# A Minibinder Interface with a BEN Domain-Containing Protein

The starting design was a 94-residue minibinder that laid its third and fourth helices against a largely helical surface of its target, a BEN domain-containing protein from Clupeocephala.

Starting design: NLFLSEKEIYRILLIELMELVVKKSKKMYKFMEKVVKKKDQELIYEFMDDIYFDLQHNYGVSESFINIFQEEFNYKELYLIIKEVYERLKKENQ

Target, possibly a single domain of the protein: MEDSPLFSMISSQSESPRTGSHTSSEEDMVSLGNSLVQVPKCLYQRLIGRRMSLFTQELATLVFGRETLAKATLTGKGKKGELKEQLEPEKTNAIIDAVRERFPNTEVAEIRALLRRKCNNESYKASSNSSQS

Computed backbone of the complex, before any changes:
Amino acid sequence: MEDSPLFSMISSQSESPRTGSHTSSEEDMVSLGNSLVQVPKCLYQRLIGRRMSLFTQELATLVFGRETLAKATLTGKGKKGELKEQLEPEKTNAIIDAVRERFPNTEVAEIRALLRRKCNNESYKASSNSSQS
Amino acid sequence: NLFLSEKEIYRILLIELMELVVKKSKKMYKFMEKVVKKKDQELIYEFMDDIYFDLQHNYGVSESFINIFQEEFNYKELYLIIKEVYERLKKENQ
């Protein structure tokens, strides 16, 4: 088992330096909490110095992508109860756990509020720009 | 020499901005009334979601300021802000 850089993805180790390992696709990934949810390490590390609110919202962007955030909500219900896609609870929980690891005094309800606001803003941007969706 | 902390300045600003939003919408006023009455953490954050959305997209408040408001005030402090705006508007409505 080699803990050289790319261990988490390729850890079969032996014949490891297989093909393409030198390129930007040598994806070091970080798992969020004890979950199976992974994000690129380089992007995750850019978040480490951010305030809790930015860390949470940008992490949600990495996990879900802007398209999913624009069409989904935490509960599957919109502002006044219209039906919408629900963010996958496993991914939401992974984000909550990751935020609380770094900011232990943050309440779950506060994290959920940040995720709701991120969804609302992405939904607004998608309908305003309309270039695609 | 008067010294207001940054948090006190943000509180005053959020009160004034929230009043602007709610004053123009009977729907928001009714939502605010429900929040004040129930004092429920989830309702407080849902109400604030609507306030922040309107401030950002209809009043041009930057995302940076919205993030500041969200970081500076926990739900208990937001409740007091909401209640203060509600009492102002209730007094105006007679």

All structures and binding outcomes described here were computed rather than measured.

Binder helix 3 ran from target Glu107 past Ala113, Arg116 and Arg117 to Asn121 and Tyr124. Helix 4 also met target Arg117 and extended to Leu114, Arg51 and Ser53. Each new design was made from the best one so far, called the baseline, and compared with it.

## Around target Arg117

The first design carried E63H in helix 4, where binder Glu63 only grazed target Gln57, Arg117 and Asn121. Its predicted effect was to reduce binding, and the baseline stood. The variant could not be placed confidently on the target. An acid near Arg117 may have offered a useful attraction even without close contact.

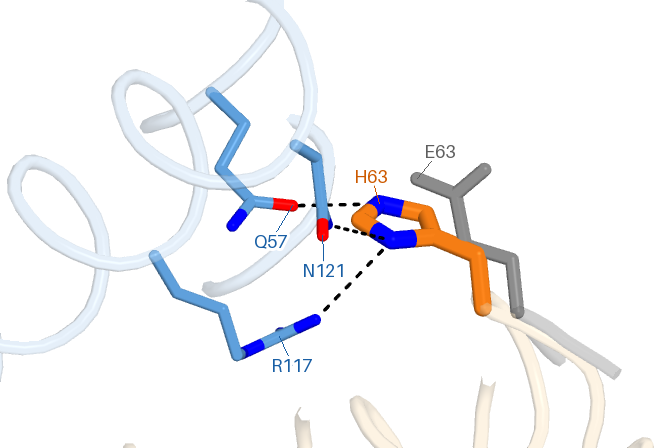
E63H near target Gln57, Arg117 and Asn121, with the old side chain in gray, the new one in orange and target residues in blue. Only one of the repeated predictions is pictured each time, with dashes for its possible hydrogen bonds; some don't hold up in repeat predictions, and the text doesn't count them.

N67S changed binder Asn67, which hydrogen-bonded to target Arg117 from the next turn of helix 4. When modelled, the substitution hurt binding and was dropped. No reliable arrangement of the complex emerged. Serine is also polar, but it may have been too short to reach the same partner.

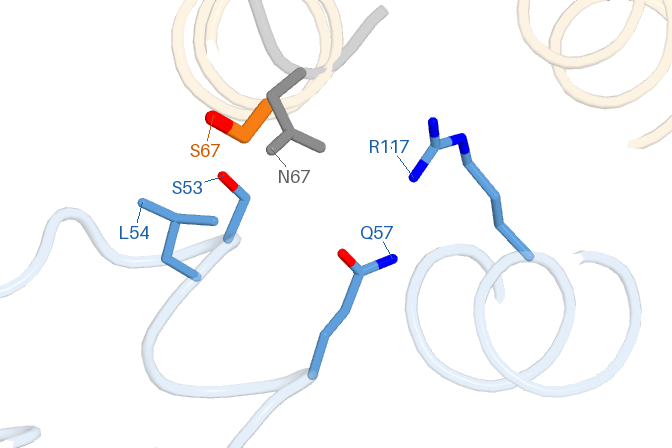
N67S with target Ser53, Leu54, Gln57 and Arg117.

H57T+Q70E altered both helices. Binder His57 hydrogen-bonded to target Asn121 and lay against Tyr124, while binder Gln70 touched target Leu114 and hydrogen-bonded to Arg117. The computed outcome was negative for binding, and neither substitution was kept. The new contacts were uncertain. Losing the histidine ring or placing a charge beside a leucine could each have been costly.

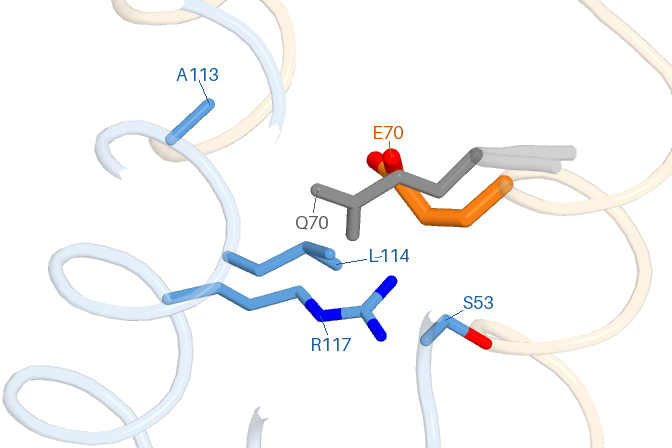
Q70E with target Ser53, Ala113, Leu114 and Arg117.

Y45M+N67S changed binder Tyr45, which covered target Ala109, Glu110 and Ala113 from helix 3, along with Asn67, the partner of target Arg117. The pair was predicted to weaken binding and was discarded. Its placement was unresolved, and because N67S had been unfavorable alone, the result said little about methionine.

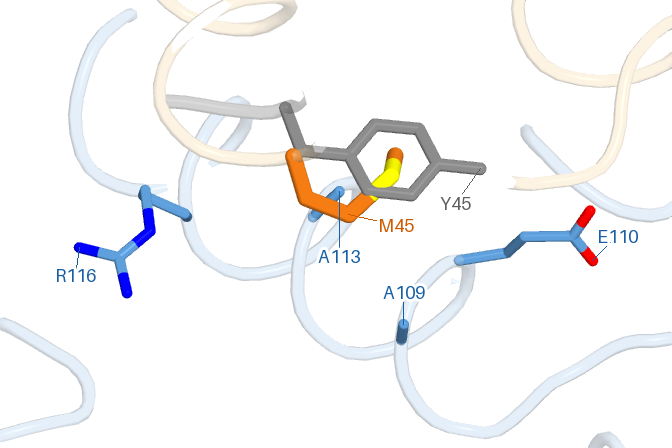
Y45M with target Ala109, Glu110, Ala113 and Arg116.

I66F replaced binder Ile66, which rested against target Arg117 from helix 4. On evaluation, it hurt predicted binding, so isoleucine stayed. There was no dependable model of the new contacts, but a rigid ring may have fitted poorly where a smaller branched side chain had met the arginine.

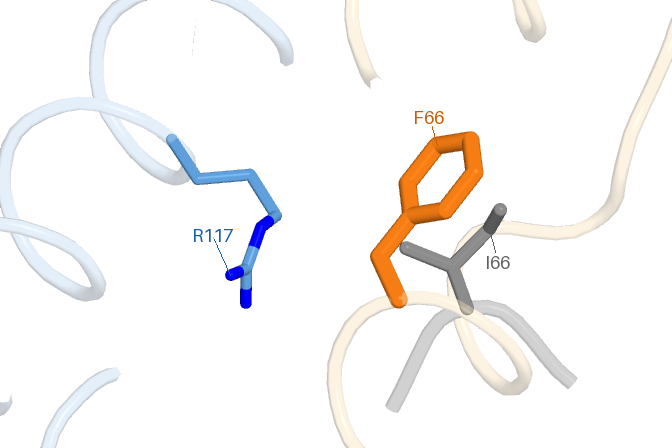
I66F beside target Arg117.

## From target Tyr124 across the binding face

F53V changed binder Phe53, a helix 3 residue that leaned on target Tyr124. Against the baseline, the computed result was unfavorable, and the substitution was set aside. The binder's position became uncertain. Valine kept the hydrophobic character but probably lacked the reach and broad surface needed to meet the tyrosine ring.

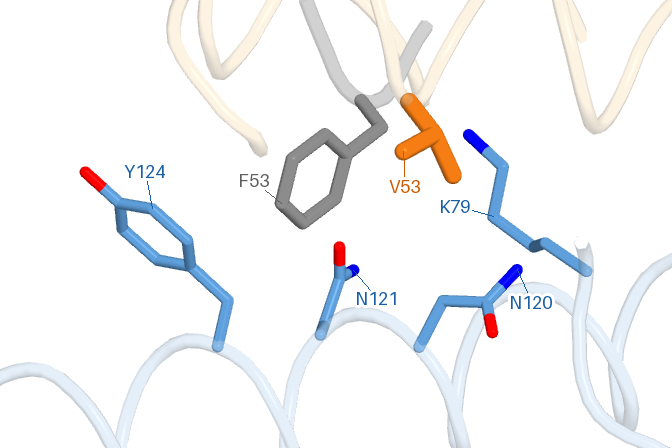
F53V with target Lys79, Asn120, Asn121 and Tyr124.

E46D+Y52L lay within helix 3, where binder Glu46 brushed target Arg116 and binder Tyr52 lay against target Arg117. The expected effect was weaker binding, leaving the baseline unchanged. No trustworthy complex was obtained. Aromatic rings pair well with arginine, so losing Tyr52 was a plausible cause, although the shortened acid could also have contributed.

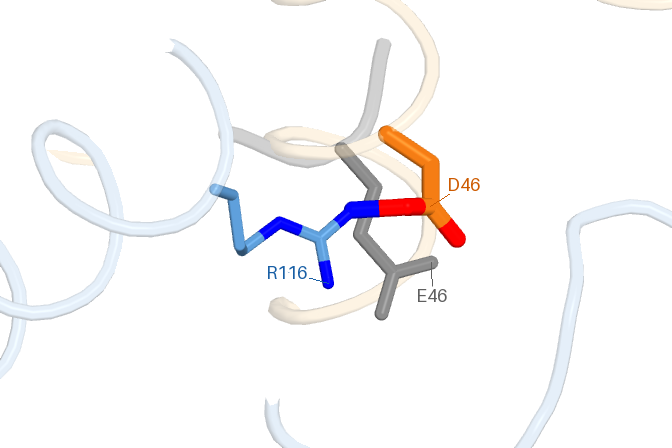
E46D beside target Arg116.

In Q41L+E71N, the first substitution replaced binder Gln41 of helix 3, which hydrogen-bonded to target Glu107 and touched Ala109. The second replaced Glu71 of helix 4, which formed a salt bridge with target Arg51 and hydrogen-bonded to the side chain and backbone of Ser53. Modelled binding suffered, and the pair was dropped. The geometry was unclear, but losing either the amide at 41 or the charge at 71 might have mattered.

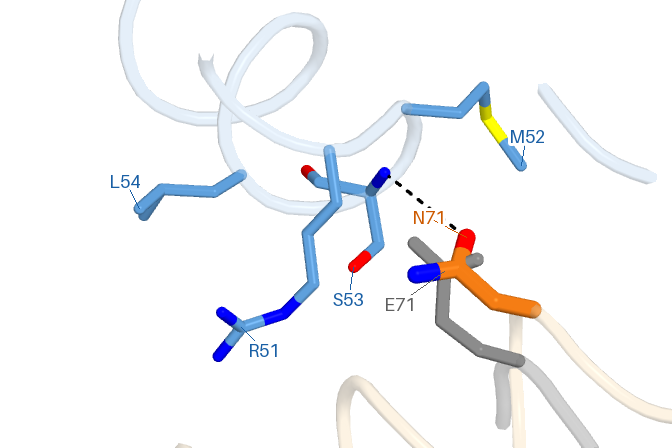
E71N with target Arg51, Met52, Ser53 and Leu54.

H57K changed only binder His57, the partner of target Asn121 and Tyr124. The computed outcome was negative for binding, and histidine remained. The variant had no well-defined position. A flexible, positive lysine probably could not reproduce a compact ring that both packed and hydrogen-bonded.

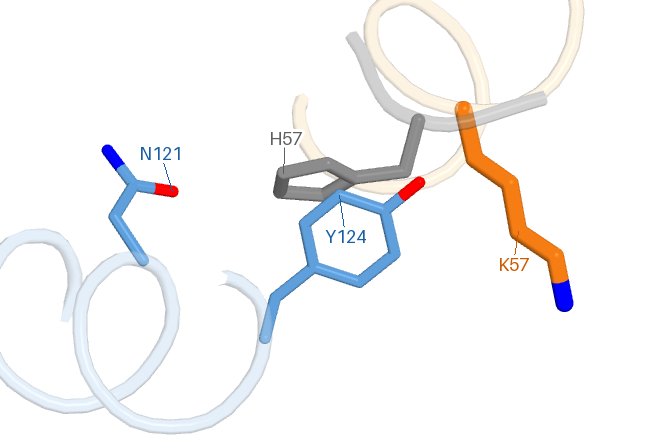
H57K with target Asn121 and Tyr124.

I66Y returned to binder Ile66 and its contact with target Arg117. It lowered predicted binding and was not retained. Again the complex was uncertain. Tyrosine's hydroxyl could in principle bond to arginine, but the losses with both aromatic residues suggested a problem of size or shape.

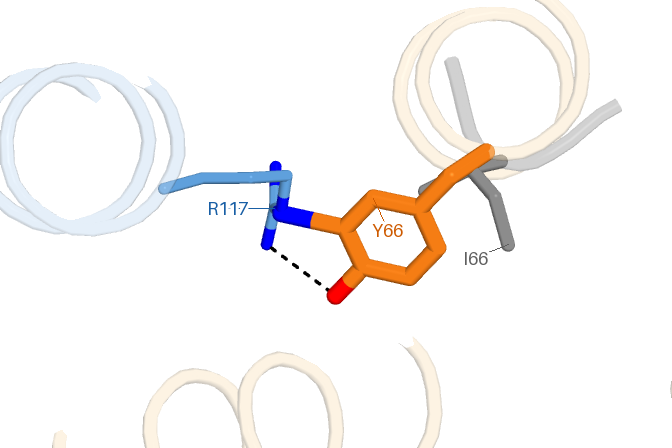
I66Y beside target Arg117.

## The flanks at target Arg116 and Arg51

D49N+I68T replaced binder Asp49 in helix 3, which formed a salt bridge with target Arg116, and Ile68 in helix 4, which had no consistent target contact. When modelled, the pair helped binding, and it became the baseline. Asn49 hydrogen-bonded to the backbone of target Ala113, and Thr68 to target Arg51. Elsewhere, binder Phe53 gained contact with target Asn120, and binder Glu63 formed a salt bridge with target Arg117. These interactions apparently outweighed the lost bridge, though neither substitution could be credited alone.

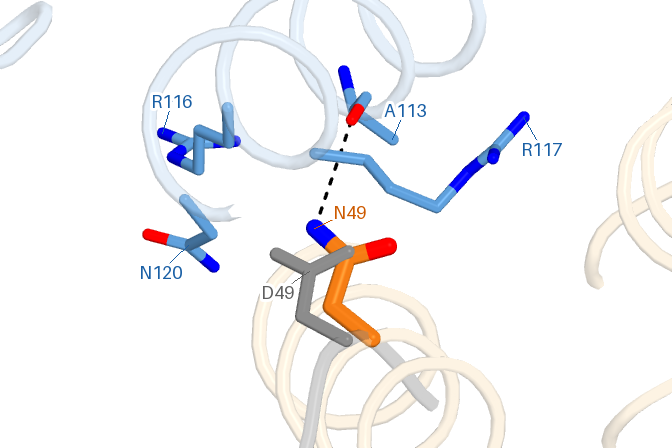
D49N with target Ala113, Arg116, Arg117 and Asn120.

Q41M+H57R was made on this new baseline, in which binder Gln41 touched target Ala109 and binder His57 still engaged target Asn121 and Tyr124. The computed outcome was strongly negative, and the pair was rejected. No convincing placement emerged. Since threonine and lysine at 57 had also accompanied losses, removal of histidine was a reasonable suspect, but methionine could not be cleared.

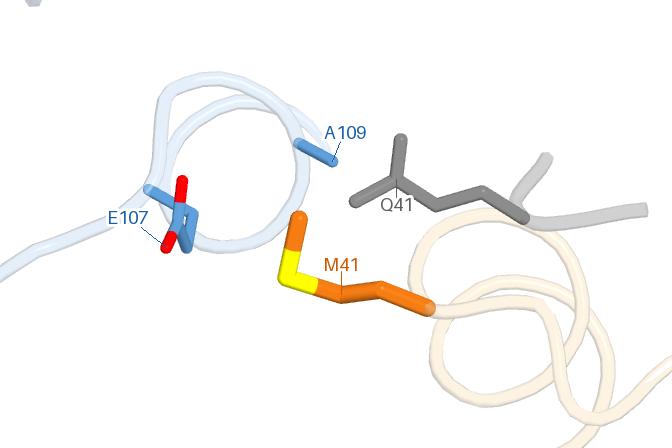
Q41M with target Glu107 and Ala109.

Y45Q+E71K changed binder Tyr45, lying over target Ala109, Glu110 and Ala113, and binder Glu71, bonded to target Arg51 and Ser53. Its predicted effect was a large reduction in binding, so the baseline held. The new contacts could not be assigned reliably. Lysine would be expected to repel Arg51, while glutamine would offer less packing surface than tyrosine.

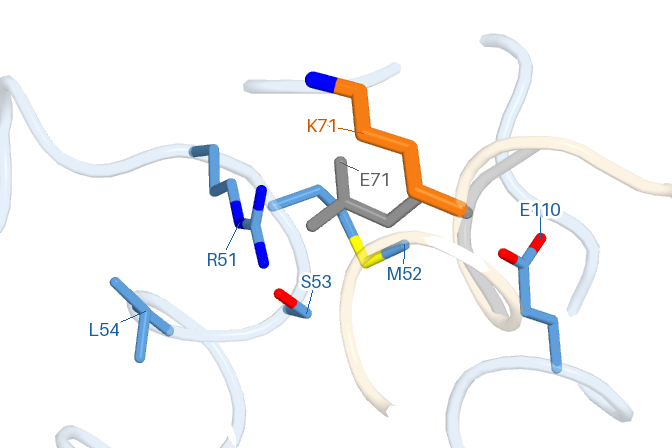
E71K laid onto the earlier design's pose, with target Arg51, Met52, Ser53, Leu54 and Glu110.

E42S+E71W replaced binder Glu42 of helix 3, then in a salt bridge with target Arg116, and Glu71, the partner of target Arg51 and Ser53. On evaluation, predicted binding fell sharply, and neither was carried forward. The bound arrangement was uncertain. Removing these acids probably reduced attraction to the arginines, and tryptophan may also have crowded a polar site.

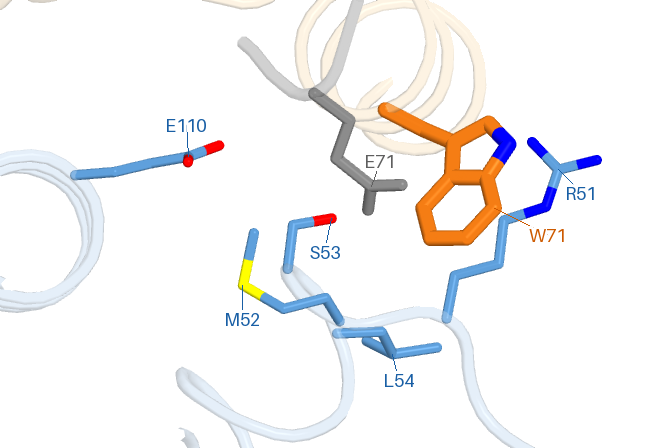
E71W with target Arg51, Met52, Ser53, Leu54 and Glu110.

E6L+E71D changed binder Glu6 in helix 1, which made no lasting target contact, and again Glu71 at target Arg51 and Ser53. The computed outcome was strongly positive, and both entered the baseline. Leu6 likewise made no steady contact. Asp71 preserved the glutamate's packing, salt bridge and hydrogen bonds, while binder Glu63 and Asn67 gained hydrogen bonds to target Gln57. The shorter acid may have drawn helix 4 closer, although an indirect contribution from Leu6 remained possible.

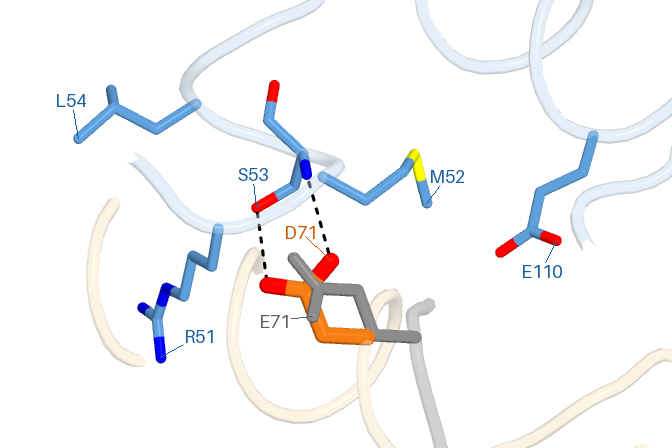
E71D with target Arg51, Met52, Ser53, Leu54 and Glu110.

## The patch around target Glu107 and Ala109

Y45E changed only binder Tyr45, which covered target Ala109, Glu110 and Ala113. It was predicted to reduce binding greatly, and tyrosine was retained. As with methionine and glutamine here, no reliable complex resulted. The small alanines probably suited a broad ring, and glutamate may additionally have been repelled by Glu110.

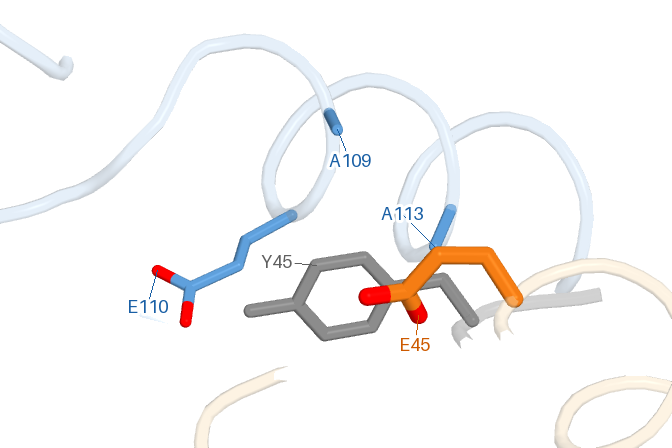
Y45E with target Ala109, Glu110 and Ala113.

Y75S replaced binder Tyr75 in helix 5, which rested against target Glu107. When modelled, it helped binding and joined the baseline. Ser75 hydrogen-bonded to Glu107 through both its backbone and its side chain. Binder Gln41 and Tyr45 also gained hydrogen bonds to that glutamate, and binder Glu42 met target Ala109. Hydrogen bonds from binder Glu63 to target Asn121 and from binder Asn67 to target Gln57 were lost. The smaller residue probably let several donors gather around Glu107.

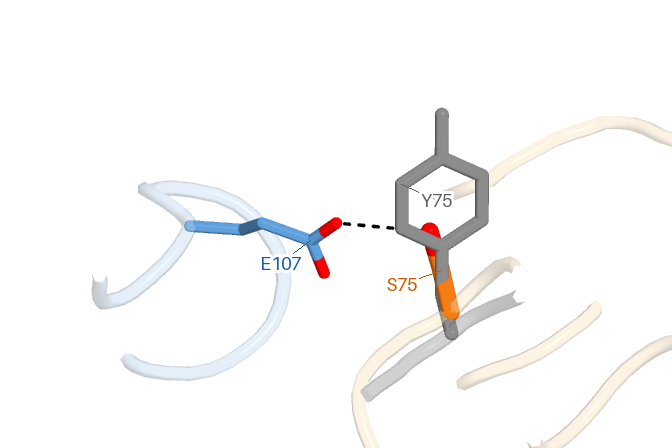
Y75S beside target Glu107.

Q41D changed binder Gln41, which now hydrogen-bonded to target Glu107 and touched Ala109. The computed outcome was essentially flat, and the baseline was kept. Asp41 put a negative charge near Glu107, binder Tyr52 lost contact with target Arg117, and binder Gln56 and His57 lost their hydrogen bonds to target Asn121. These changes did not explain the neutral result.

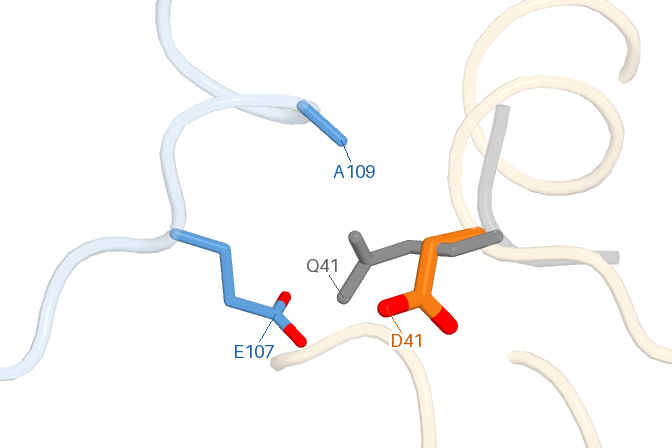
Q41D with target Glu107 and Ala109.

## The whole interface

The best design carried E6L+D49N+I68T+E71D+Y75S. It was predicted to bind far better than the starting design, and its interface was modelled with confidence.

Final design: NLFLSLKEIYRILLIELMELVVKKSKKMYKFMEKVVKKKDQELIYEFMNDIYFDLQHNYGVSESFINTFQDEFNSKELYLIIKEVYERLKKENQ

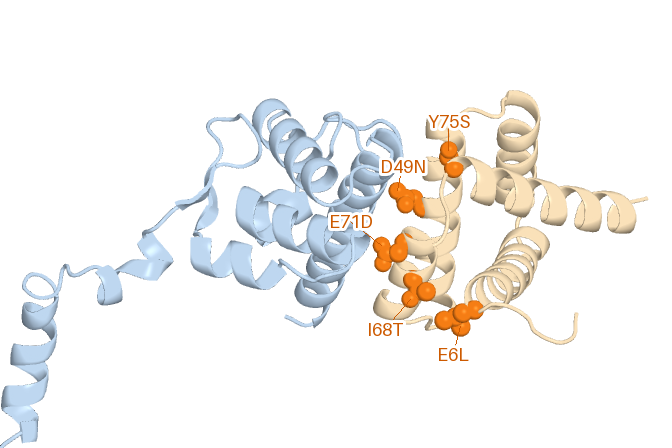
The final complex, with the target in pale blue, the binder in pale orange and side chains that differ from the start as orange spheres.

On helix 4, the predictions favored an acid at binder position 71 facing target Arg51 and Ser53, with aspartate, introduced alongside Leu6, in the best design. They also favored compact Ile66 and acidic Glu63 at target Arg117, and an amide at 67. The neutral hydrogen-bonding residues Thr68 and, on helix 3, Asn49 were favored as a pair.

Along helix 3, the preferred designs kept their rings: Tyr45 over target Ala109 and Ala113, Tyr52 against target Arg117, and Phe53 and His57 at target Tyr124. Binder Glu42 complemented target Arg112 and Arg116, and binder Asp50 paired with target Lys79. At target Glu107, the predictions favored a small hydrogen-bond donor at binder position 75, while position 41 accepted either glutamine or aspartate.

The substitutions to avoid, on these predictions, were aromatic residues at binder position 66, histidine at 63, serine at 67, and the replacements tried for the rings at 45, 53 and 57. Designs lacking the acid at 71 also fared poorly, although each carried a second substitution.